# Sequence changes in a minibinder against a Vibrio transposase

The target was a Vibrio protein annotated as "transposase and inactivated derivatives", possibly a single domain of it.

Target sequence: MGLDNVDVWFQDEARFGQQNTTTRLWAERGSRPRVVKQQQFEYAYLFGSVCPARGIGEAMVVPWVNKNIMVEHLKQLSAVTEKGRHAVVIMDGAGWHTNDIAEPFDNVSIIKLPPYSPELNPIEQVWSWLRQHSLANQSFADYENIVSKVCRAWNSFLECSARVRQMCSRRWIDLTS

Starting binder sequence: QIDLNRPLTDEEFREYVRQQIQEFIDSGRIPKDADAVYAPQEFTEEDKEWYRKNGWNIRNLPQ

Predicted starting complex, target first:
């Protein structure tokens, strides 16, 4: 199996959610009205990967991030990789992104992004697209609403495989030349 | 020689990735033959339930 049979995936995690501010007008007899503001934080995490050459992606939305969740995400990539092909997943070098997370999968291998080159991972452009085109100017009612809207945004991004290829492909990703 | 202590150009990154893949091929992690048998991980019903409880992106769940 040469380079022609390798699918290159770019992976990252993103956080979505909001700091909620609640304003309540409150007044007692004989007093001036008072505004009380409260802050609440509700977030969900998107584990997402894109394969620009195929114009596809895989993702999961979860309430936290850890090594076990990454292993489950790699299982998604293993399952969609065609017989005879190998998935090479490029991800950052965060402490729990250890090389052993791919050991359970015969058809998955990890390449860590060099530490000073975050711009070489195109998935940040995917995050920008999600925030600008599907999630812009939205408030979230609760955690379940965050999950639903993020899942819908991700699926909307993937509806057009040409968009995935155009946004995420780079001349340098062609490993055969 | 690629210096990882500074930002890579696109060309340097491409070569870095090619070198890493070649190391996987040389070590046997990536099979040399196109007809090599892979056994992708299969989702069990337990896996599917875990994903649903934890915010799975349903569009990408295997059938």
């Amino acid at each position: 199996m040469g380079l022609d049979n390798v699918d290159v995936w770019f992976q990252d995690e993103a956080r979505f959610g909001q700091q909620n501010t609640t304003t309540r007008l409150w007044a007692e007899r004989g007093s001036r009205p008072r505004v009380v503001k409260q802050q609440q934080f509700e977030y969900a995490y998107l584990f997402g990967s894109v394969c620009p050459a195929r114009g596809i992606g895989e993702a999961m939305v979860v309430p936290w991030v850890n090594k076990n969740i990454m292993v489950e995400h790699l299982k998604q990539l293993s399952a969609v990789t065609e017989k005879g092909r190998h998935a090479v997943v490029i991800m950052d070098g965060a402490g729990w992104h250890t090389n052993d997370i791919a050991e359970p999968f015969d058809n998955v291998s990890i390449i860590k992004l060099p530490p000073y080159s975050p711009e070489l991972n195109p998935i940040e452009q995917v995050w920008s697209w999600l925030r600008q085109h599907s999630l812009a100017n939205q408030s979230f009612a609760d955690y379940e609403n965050i999950v639903s809207k993020v899942c819908r945004a991700w699926n909307s991004f993937l509806e057009c495989s040409a968009r995935v290829r155009q946004m995420c492909s780079r001349r340098w990703i062609d490993l055969t030349s | 020689q690629i210096d990882l202590n500074r930002p890579l150009t696109d060309e340097e990154f491409r070569e870095y990735v090619r070198q890493q893949i070649q190391e996987f091929i040389d070590s046997g992690r990536i099979p040399k033959d196109a007809d090599a048998v892979y056994a992708p991980q299969e989702f069990t019903e337990e896996d599917k339930e875990w994903y649903r409880k934890n915010g799975w992106n349903i569009r990408n769940l295997p059938q």

All structures and effects described here came from computation, and none was measured in an experiment.

(1) A39I+F43S was disfavored by the calculation relative to the starting design, which remained the incumbent. Binder loop residue Phe43 had rested against target Lys75, Gln76 and Ala79, whereas Ala39 had no consistent partner. The variant could not be placed reliably on the target. Loss of the aromatic ring was a plausible cause, although the two changes were not separated.

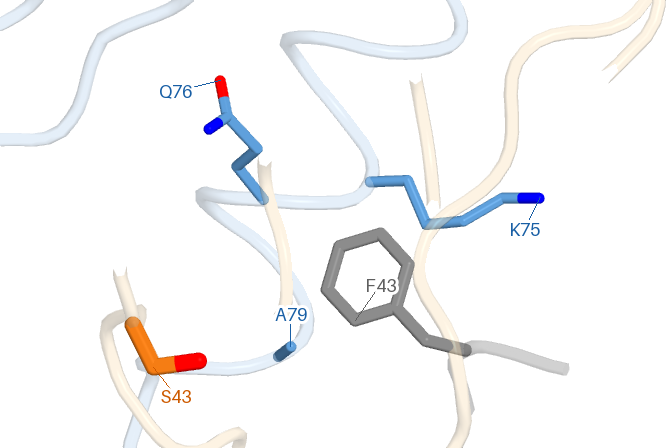
F43S, overlaid on the earlier design's pose, with the old side chain in gray, the new one in orange and target Lys75, Gln76 and Ala79 in blue. Each close-up shows one of several predicted models, with close polar atoms joined by dashes; only those that persist from model to model count as bonds in the text.

(2) With P7L+L8F, predicted affinity fell sharply. In the binder's N-terminal loop, Pro7 had contacted target Tyr116, while Leu8 lay against target Pro114 and made a backbone hydrogen bond to Ser117. No dependable model of the new complex emerged. Removing a rigid proline while enlarging its neighbor may have spoiled the fit of this loop.

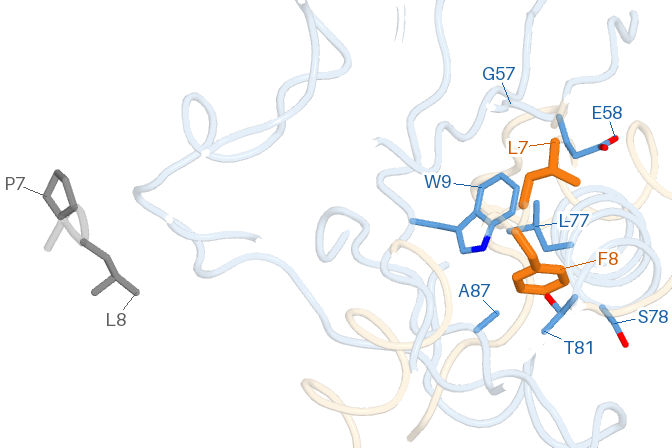
P7L+L8F, overlaid on the earlier design's pose, with target residues including Trp9, Glu58, Leu77 and Thr81.

(3) I30F was predicted to weaken binding. Ile30, in a binder loop, had packed against target His86. The variant's binding mode was uncertain, so it could only be inferred that a large, flat ring suited this site less well than a compact, branched side chain.

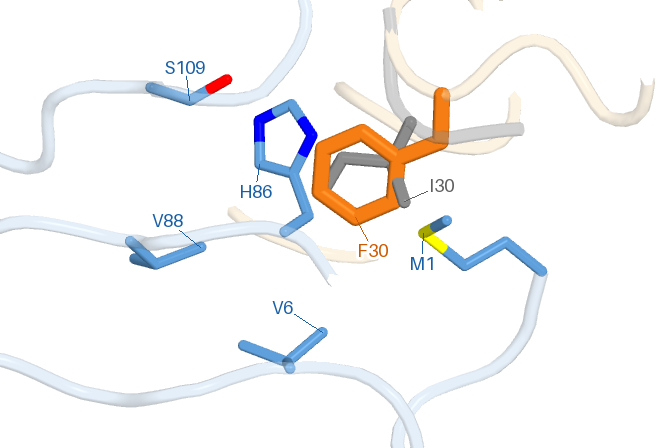
I30F with target Met1, Val6, His86, Val88 and Ser109.

(4) R6F made the modelled interaction much weaker. Binder loop residue Arg6 had only grazed target Tyr116 and Ser117, and the phenylalanine could not be located with confidence. Such marginal contacts did not explain so large an effect.

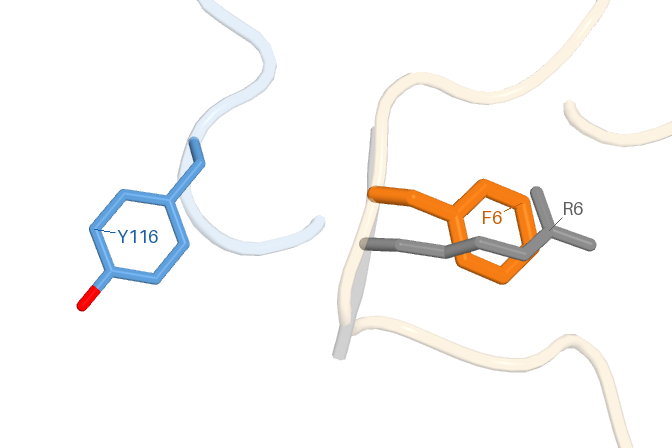
R6F with target Tyr116.

(5) The calculation disfavored R29F+Y51N. Binder loop residue Arg29 had formed hydrogen bonds to target Ser109 and to the backbone of Ala102, Phe105 and Val108. Tyr51, in binder helix 2, had lain against target Met60 and Glu72 and hydrogen-bonded to the latter. The new pose was unresolved, but either change could have been costly: a phenylalanine side chain cannot donate hydrogen bonds, and asparagine lacks the reach of tyrosine.

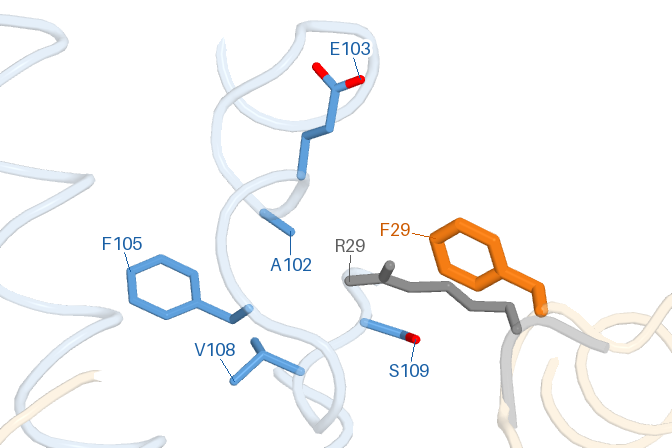
R29F with target Ala102, Glu103, Phe105, Val108 and Ser109.

(6) V17E+I25E was predicted to weaken binding greatly. Both positions were in binder helix 1, where Val17 had met target Leu175 and Ile25 had brushed target Met1. The variant gave no trustworthy pose. Placing carboxylates beside nonpolar side chains probably carried a desolvation cost, though the share of each change was unknown.

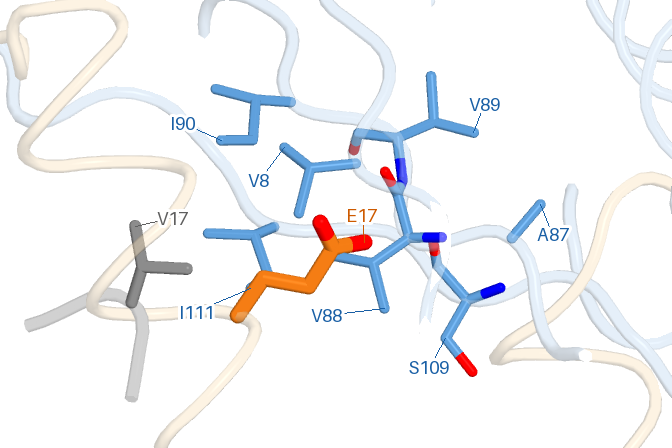
V17E, overlaid on the earlier design's pose, with target residues including Val8, Val88, Ile90 and Ile111.

(7) Predicted affinity fell with A36V. Ala36, in a binder loop, had made only glancing contact with target Gly84, and the variant's placement was uncertain. The contacts offered no clear reason for the decline.

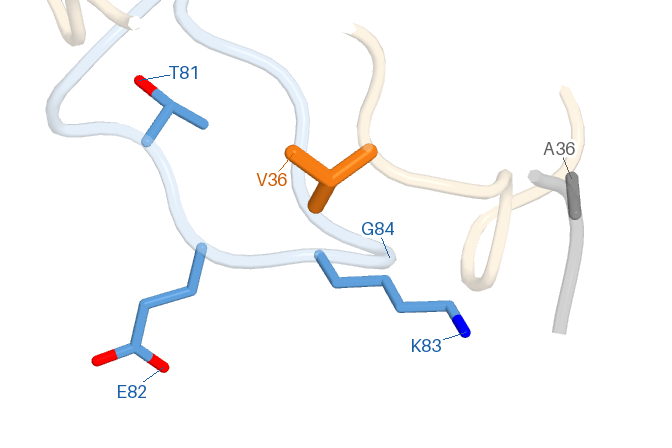
A36V, overlaid on the earlier design's pose, with target Thr81, Glu82, Lys83 and Gly84.

(8) P40T weakened the modelled interaction. Binder Pro40 had sat against target Ala79, and no reliable contacts could be assigned to the threonine. Proline offers a nonpolar surface and restricts the backbone, and the loop may have depended on either property.

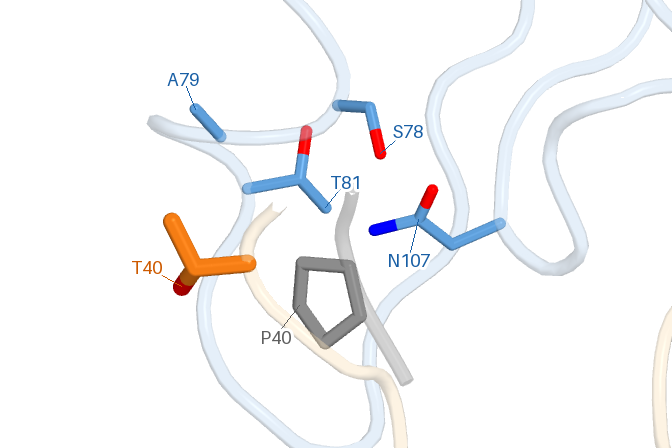
P40T with target Ser78, Ala79, Thr81 and Asn107.

(9) L4R+G55W was disfavored by the calculation. In separate binder loops, Leu4 had packed against target Pro114, and Gly55 had lain at the edge of target Val61 and Val147. The variant had no well-defined pose. A charge in place of a nonpolar contact, or bulk in place of a flexible glycine, could each have contributed.

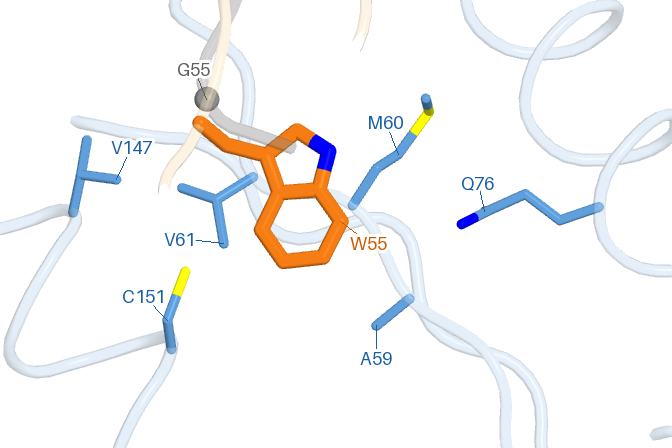
G55W with target residues including Met60, Val61, Val147 and Cys151.

(10) D10V lowered predicted affinity, leaving the starting design as the incumbent. Asp10, early in binder helix 1, had contacted target Trp172. The new arrangement could not be established, so the cause remained unclear, but a more hydrophobic side chain at this position brought no computed benefit.

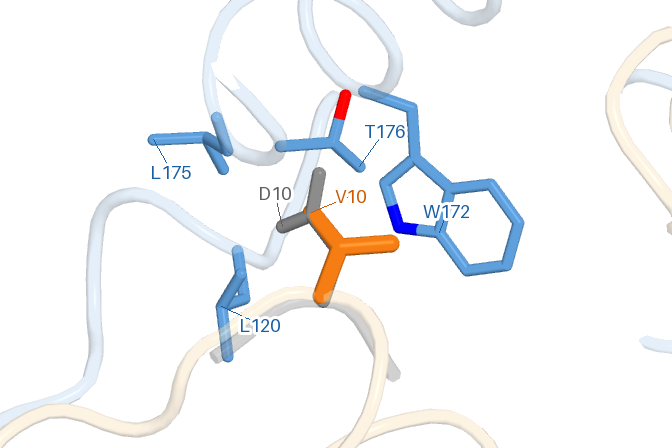
D10V with target Leu120, Trp172, Leu175 and Thr176.

(11) N57W was predicted to strengthen binding greatly, and this variant became the incumbent. Binder loop residue Asn57 had only skimmed target Met60, Val61 and Cys151. Trp57 packed against Ala59, Met60 and Val61 on a target strand and against the helical residues Val147, Cys151 and Asn155, and its backbone hydrogen-bonded to that of Val61. The indole appeared to fill a largely nonpolar site between strand and helix, perhaps holding the loop in position for backbone pairing. Elsewhere, binder Gly55 gained a backbone hydrogen bond to target Tyr143, and binder Phe13 and Tyr16 reached target Phe10 and Ile111, respectively. Binder Trp50 lost contact with target Glu72, as did binder Tyr51 with target Met60.

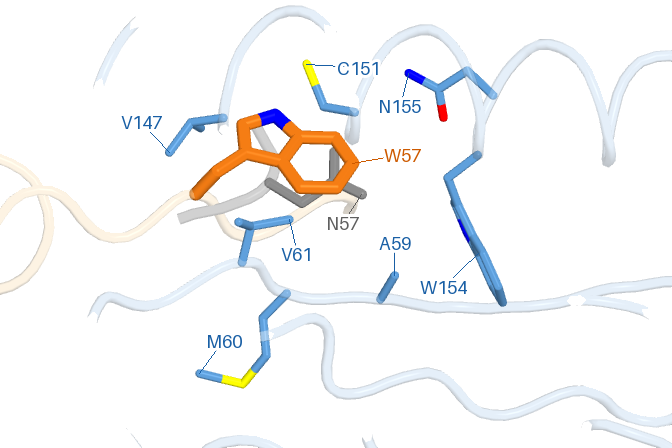
N57W, with the old binder overlaid on the new pose, and target residues including Ala59, Met60, Val61, Val147, Cys151 and Asn155.

(12) With Y38K+W57L, the modelled interaction became weaker than that of the new incumbent. Binder Leu57 made only light contact with target Ala59, Met60 and Gln76 and lacked the backbone bond to Val61. Its neighbors loosened too: binder Gly55 lost its bond to target Tyr143, and binder Trp56 left target Met60 and Val62. In another binder loop, Tyr38 had rested on target Asp106 and Asn107, whereas Lys38 scarcely reached Asp106. The pattern suggested that leucine was too small to replace the indole, although Y38K may have shared in the loss.

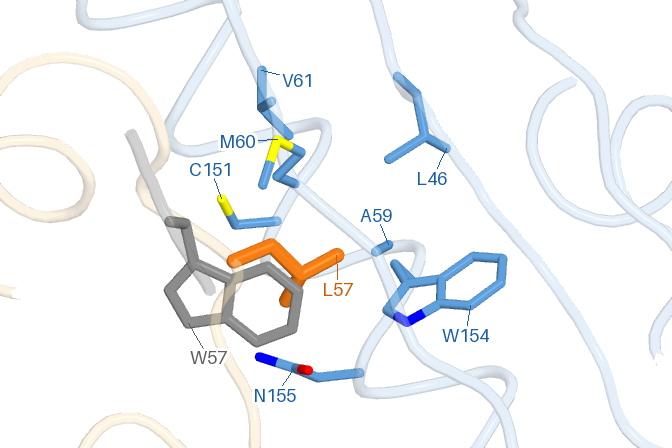
W57L, with the old binder overlaid on the new pose, and target residues including Ala59, Met60, Val61 and Cys151.

(13) Predicted affinity fell with F43K+I58G. Binder Phe43 had contacted target Lys75 and Gln76, but Lys43 found no stable partner, possibly because of repulsion from Lys75. Binder loop residue Ile58 had packed against target Met60 and Gln76, which glycine hardly reached. Binder Trp57 also lost its packing with target Ala59 and Met60, and binder Tyr51 with target Glu72, while binder Leu61 gained a backbone hydrogen bond to target Asn155. Ile58 may have helped seat the adjacent tryptophan, but its role was not isolated here.

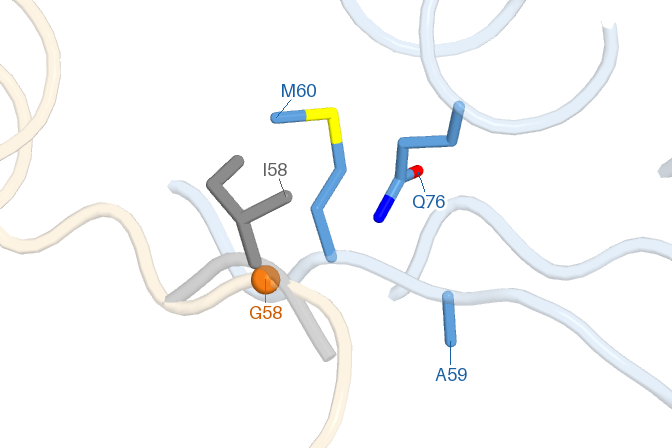
I58G with target Ala59, Met60 and Gln76.

(14) R14M+D47W was disfavored by the calculation. In binder helix 1, Met14 kept the contacts that arginine had made with target Trp172 and Leu175. In helix 2, Trp47 exchanged the aspartate's salt bridge to target Lys75 for packing against Met60, Ile69 and Glu72. Binder Trp50 gained contacts with target Val62, Pro63 and Trp64, but the hydrogen bonds from binder Tyr51 to target Glu72 and from binder Gly55 to target Tyr143 disappeared. The added nonpolar contact may not have repaid the lost polar interactions.

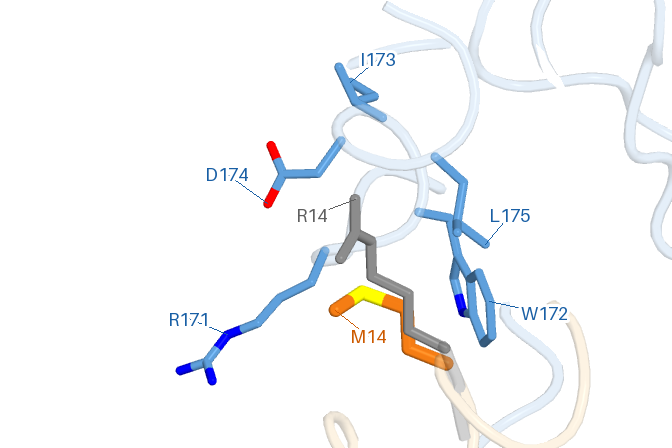
R14M with target Arg171, Trp172, Ile173, Asp174 and Leu175.

(15) With V37M+F43Y, predicted affinity rose, and both changes joined N57W in the incumbent. Binder Val37 had been marginally in touch with target Lys83, and Met37 had no persistent contact. Binder Tyr43 stayed against target Lys75 but no longer packed against Gln76. In the same loop, binder Gln41 gained contacts with target Ser78 and Ala79. Binder Arg14, however, lost its packing with target Leu175, and binder Asn60 its hydrogen bond to the backbone of target Gln76. The changed residues' own contacts did not explain the gain, which may have come from a repositioned loop and could not be assigned to either change alone.

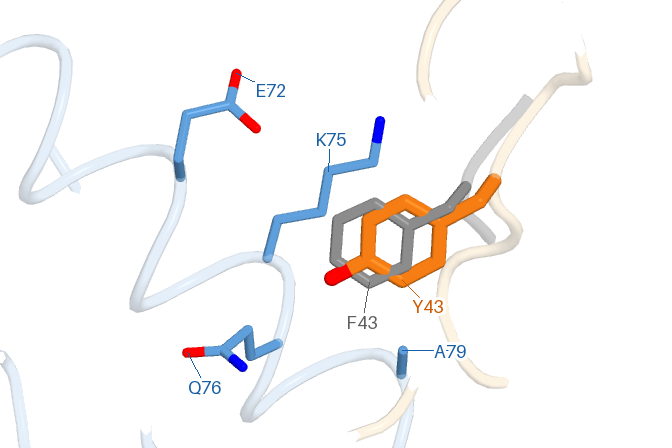
F43Y with target Glu72, Lys75, Gln76 and Ala79.

(16) A34P+E42T left predicted affinity essentially unchanged and was not carried forward. Like the alanine before it, binder Pro34 remained at the fringe of target Asn5 and Gly84, and it also brushed Met1. Binder Thr42 formed a backbone hydrogen bond to target Lys75, which the glutamate had only grazed, and binder Arg14 gained a bond to the backbone of target Asp174. These added bonds brought no evident net advantage.

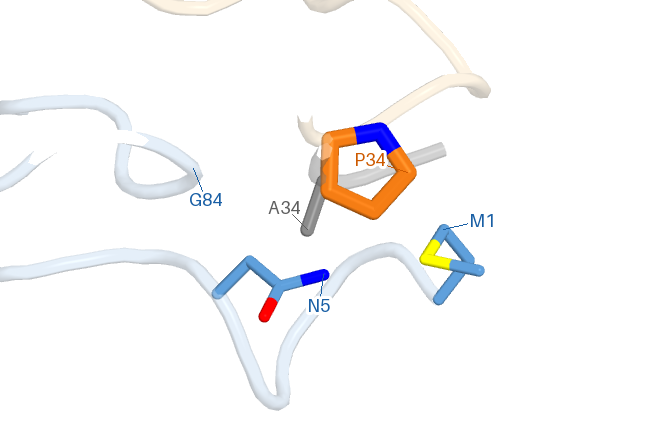
A34P with target Met1, Asn5 and Gly84.

(17) I58R made the modelled interaction much weaker. The packing of binder Ile58 against target Met60 and Gln76 gave way to faint contact with Ala59 and Met60. Binder Gly55 lost its bond to target Tyr143, and binder Gln41 withdrew from target Ser78 and Ala79, although binder Arg14 regained target Leu175. Together with the earlier glycine variant, this single change suggested that position 58 needed a compact hydrophobic side chain to support the surrounding interface.

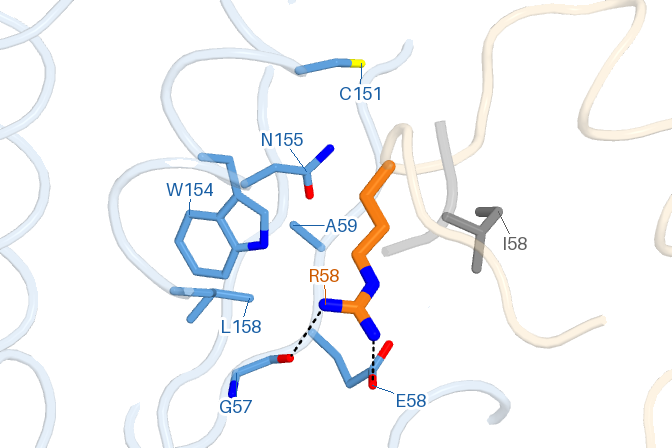
I58R, with the old binder overlaid on the new pose, and target residues including Gly57, Glu58, Ala59 and Asn155.

(18) L8Y+A34G was predicted to weaken binding. Binder Tyr8 kept the leucine's interactions with target Pro114 and Ser117, added packing against Tyr116, Ser117 and Leu120, and hydrogen-bonded to the Pro114 backbone. Binder Gly34 traded slight contact with target Asn5 and Gly84 for slight contact with Met1. Binder Tyr16 lost its bond to the backbone of target Lys112, and binder Asn60 left target Gln76 while gaining a bond to Glu58. The larger ring may have displaced helix 1, or glycine may have loosened its loop, and the variant did not distinguish between these explanations.

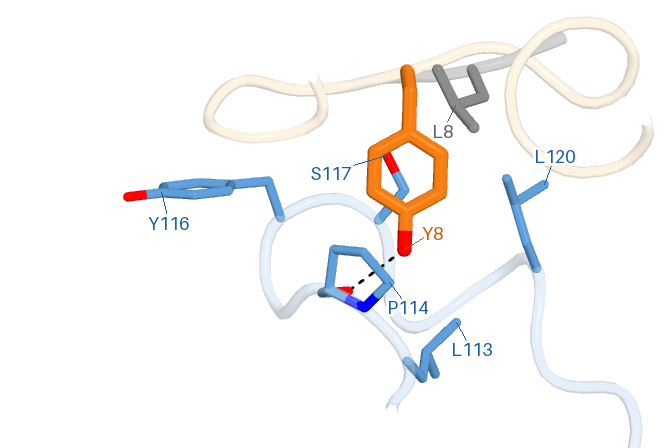
L8Y with target Leu113, Pro114, Tyr116, Ser117 and Leu120.

The best design overall was variant 15, which carried V37M+F43Y+N57W. Its interface was modelled with confidence, and its predicted binding was much stronger than that of the starting design.

Final binder sequence: QIDLNRPLTDEEFREYVRQQIQEFIDSGRIPKDADAMYAPQEYTEEDKEWYRKNGWWIRNLPQ

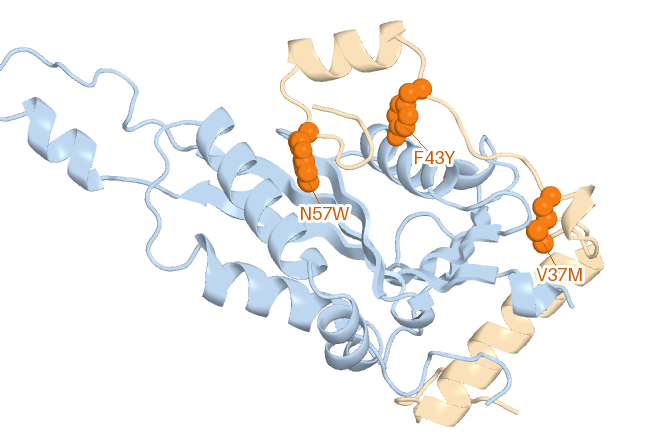
The final complex, with the target in pale blue, the binder in pale orange and the side chains that differ from the start as orange spheres.

The predictions most clearly favored a large aromatic residue at binder position 57, where tryptophan bridged the target's Ala59–Val61 strand and the helical surface at Val147, Cys151 and Asn155. Beside it, they favored a hydrophobic Ile58 against target Met60. In the final model this loop was also held by the backbone of Gly55, the ring of Trp56 and a salt bridge from Arg59 to target Glu58. Binder Tyr43 and Met37 were favored as a pair.

Binder helix 1 supplied another broad, mostly nonpolar surface, with Phe13, Tyr16, Val17, Ile21 and Phe24 covering a target patch that included Val88, Ile90, Ile111, Pro114 and Trp172. Of these binder positions only Val17 was varied, so their roles rested mainly on the modelled structure. Around them, the favored design kept aliphatic residues at binder positions 4, 8 and 30. It also kept specific polar partners: Arg29 for the target backbone, Asp47 for target Lys75 and Tyr51 for target Glu72.

The calculations argued against charge at nonpolar contacts, most directly at binder position 58, and against smaller side chains at 57 or 58. Variants that removed the ring at 43 or introduced one at 6, 8, 30, 47 or 55 were also disfavored, although most carried a second change. Added bulk was predicted to help most where it filled an underused nonpolar site and preserved the neighboring hydrogen bonds.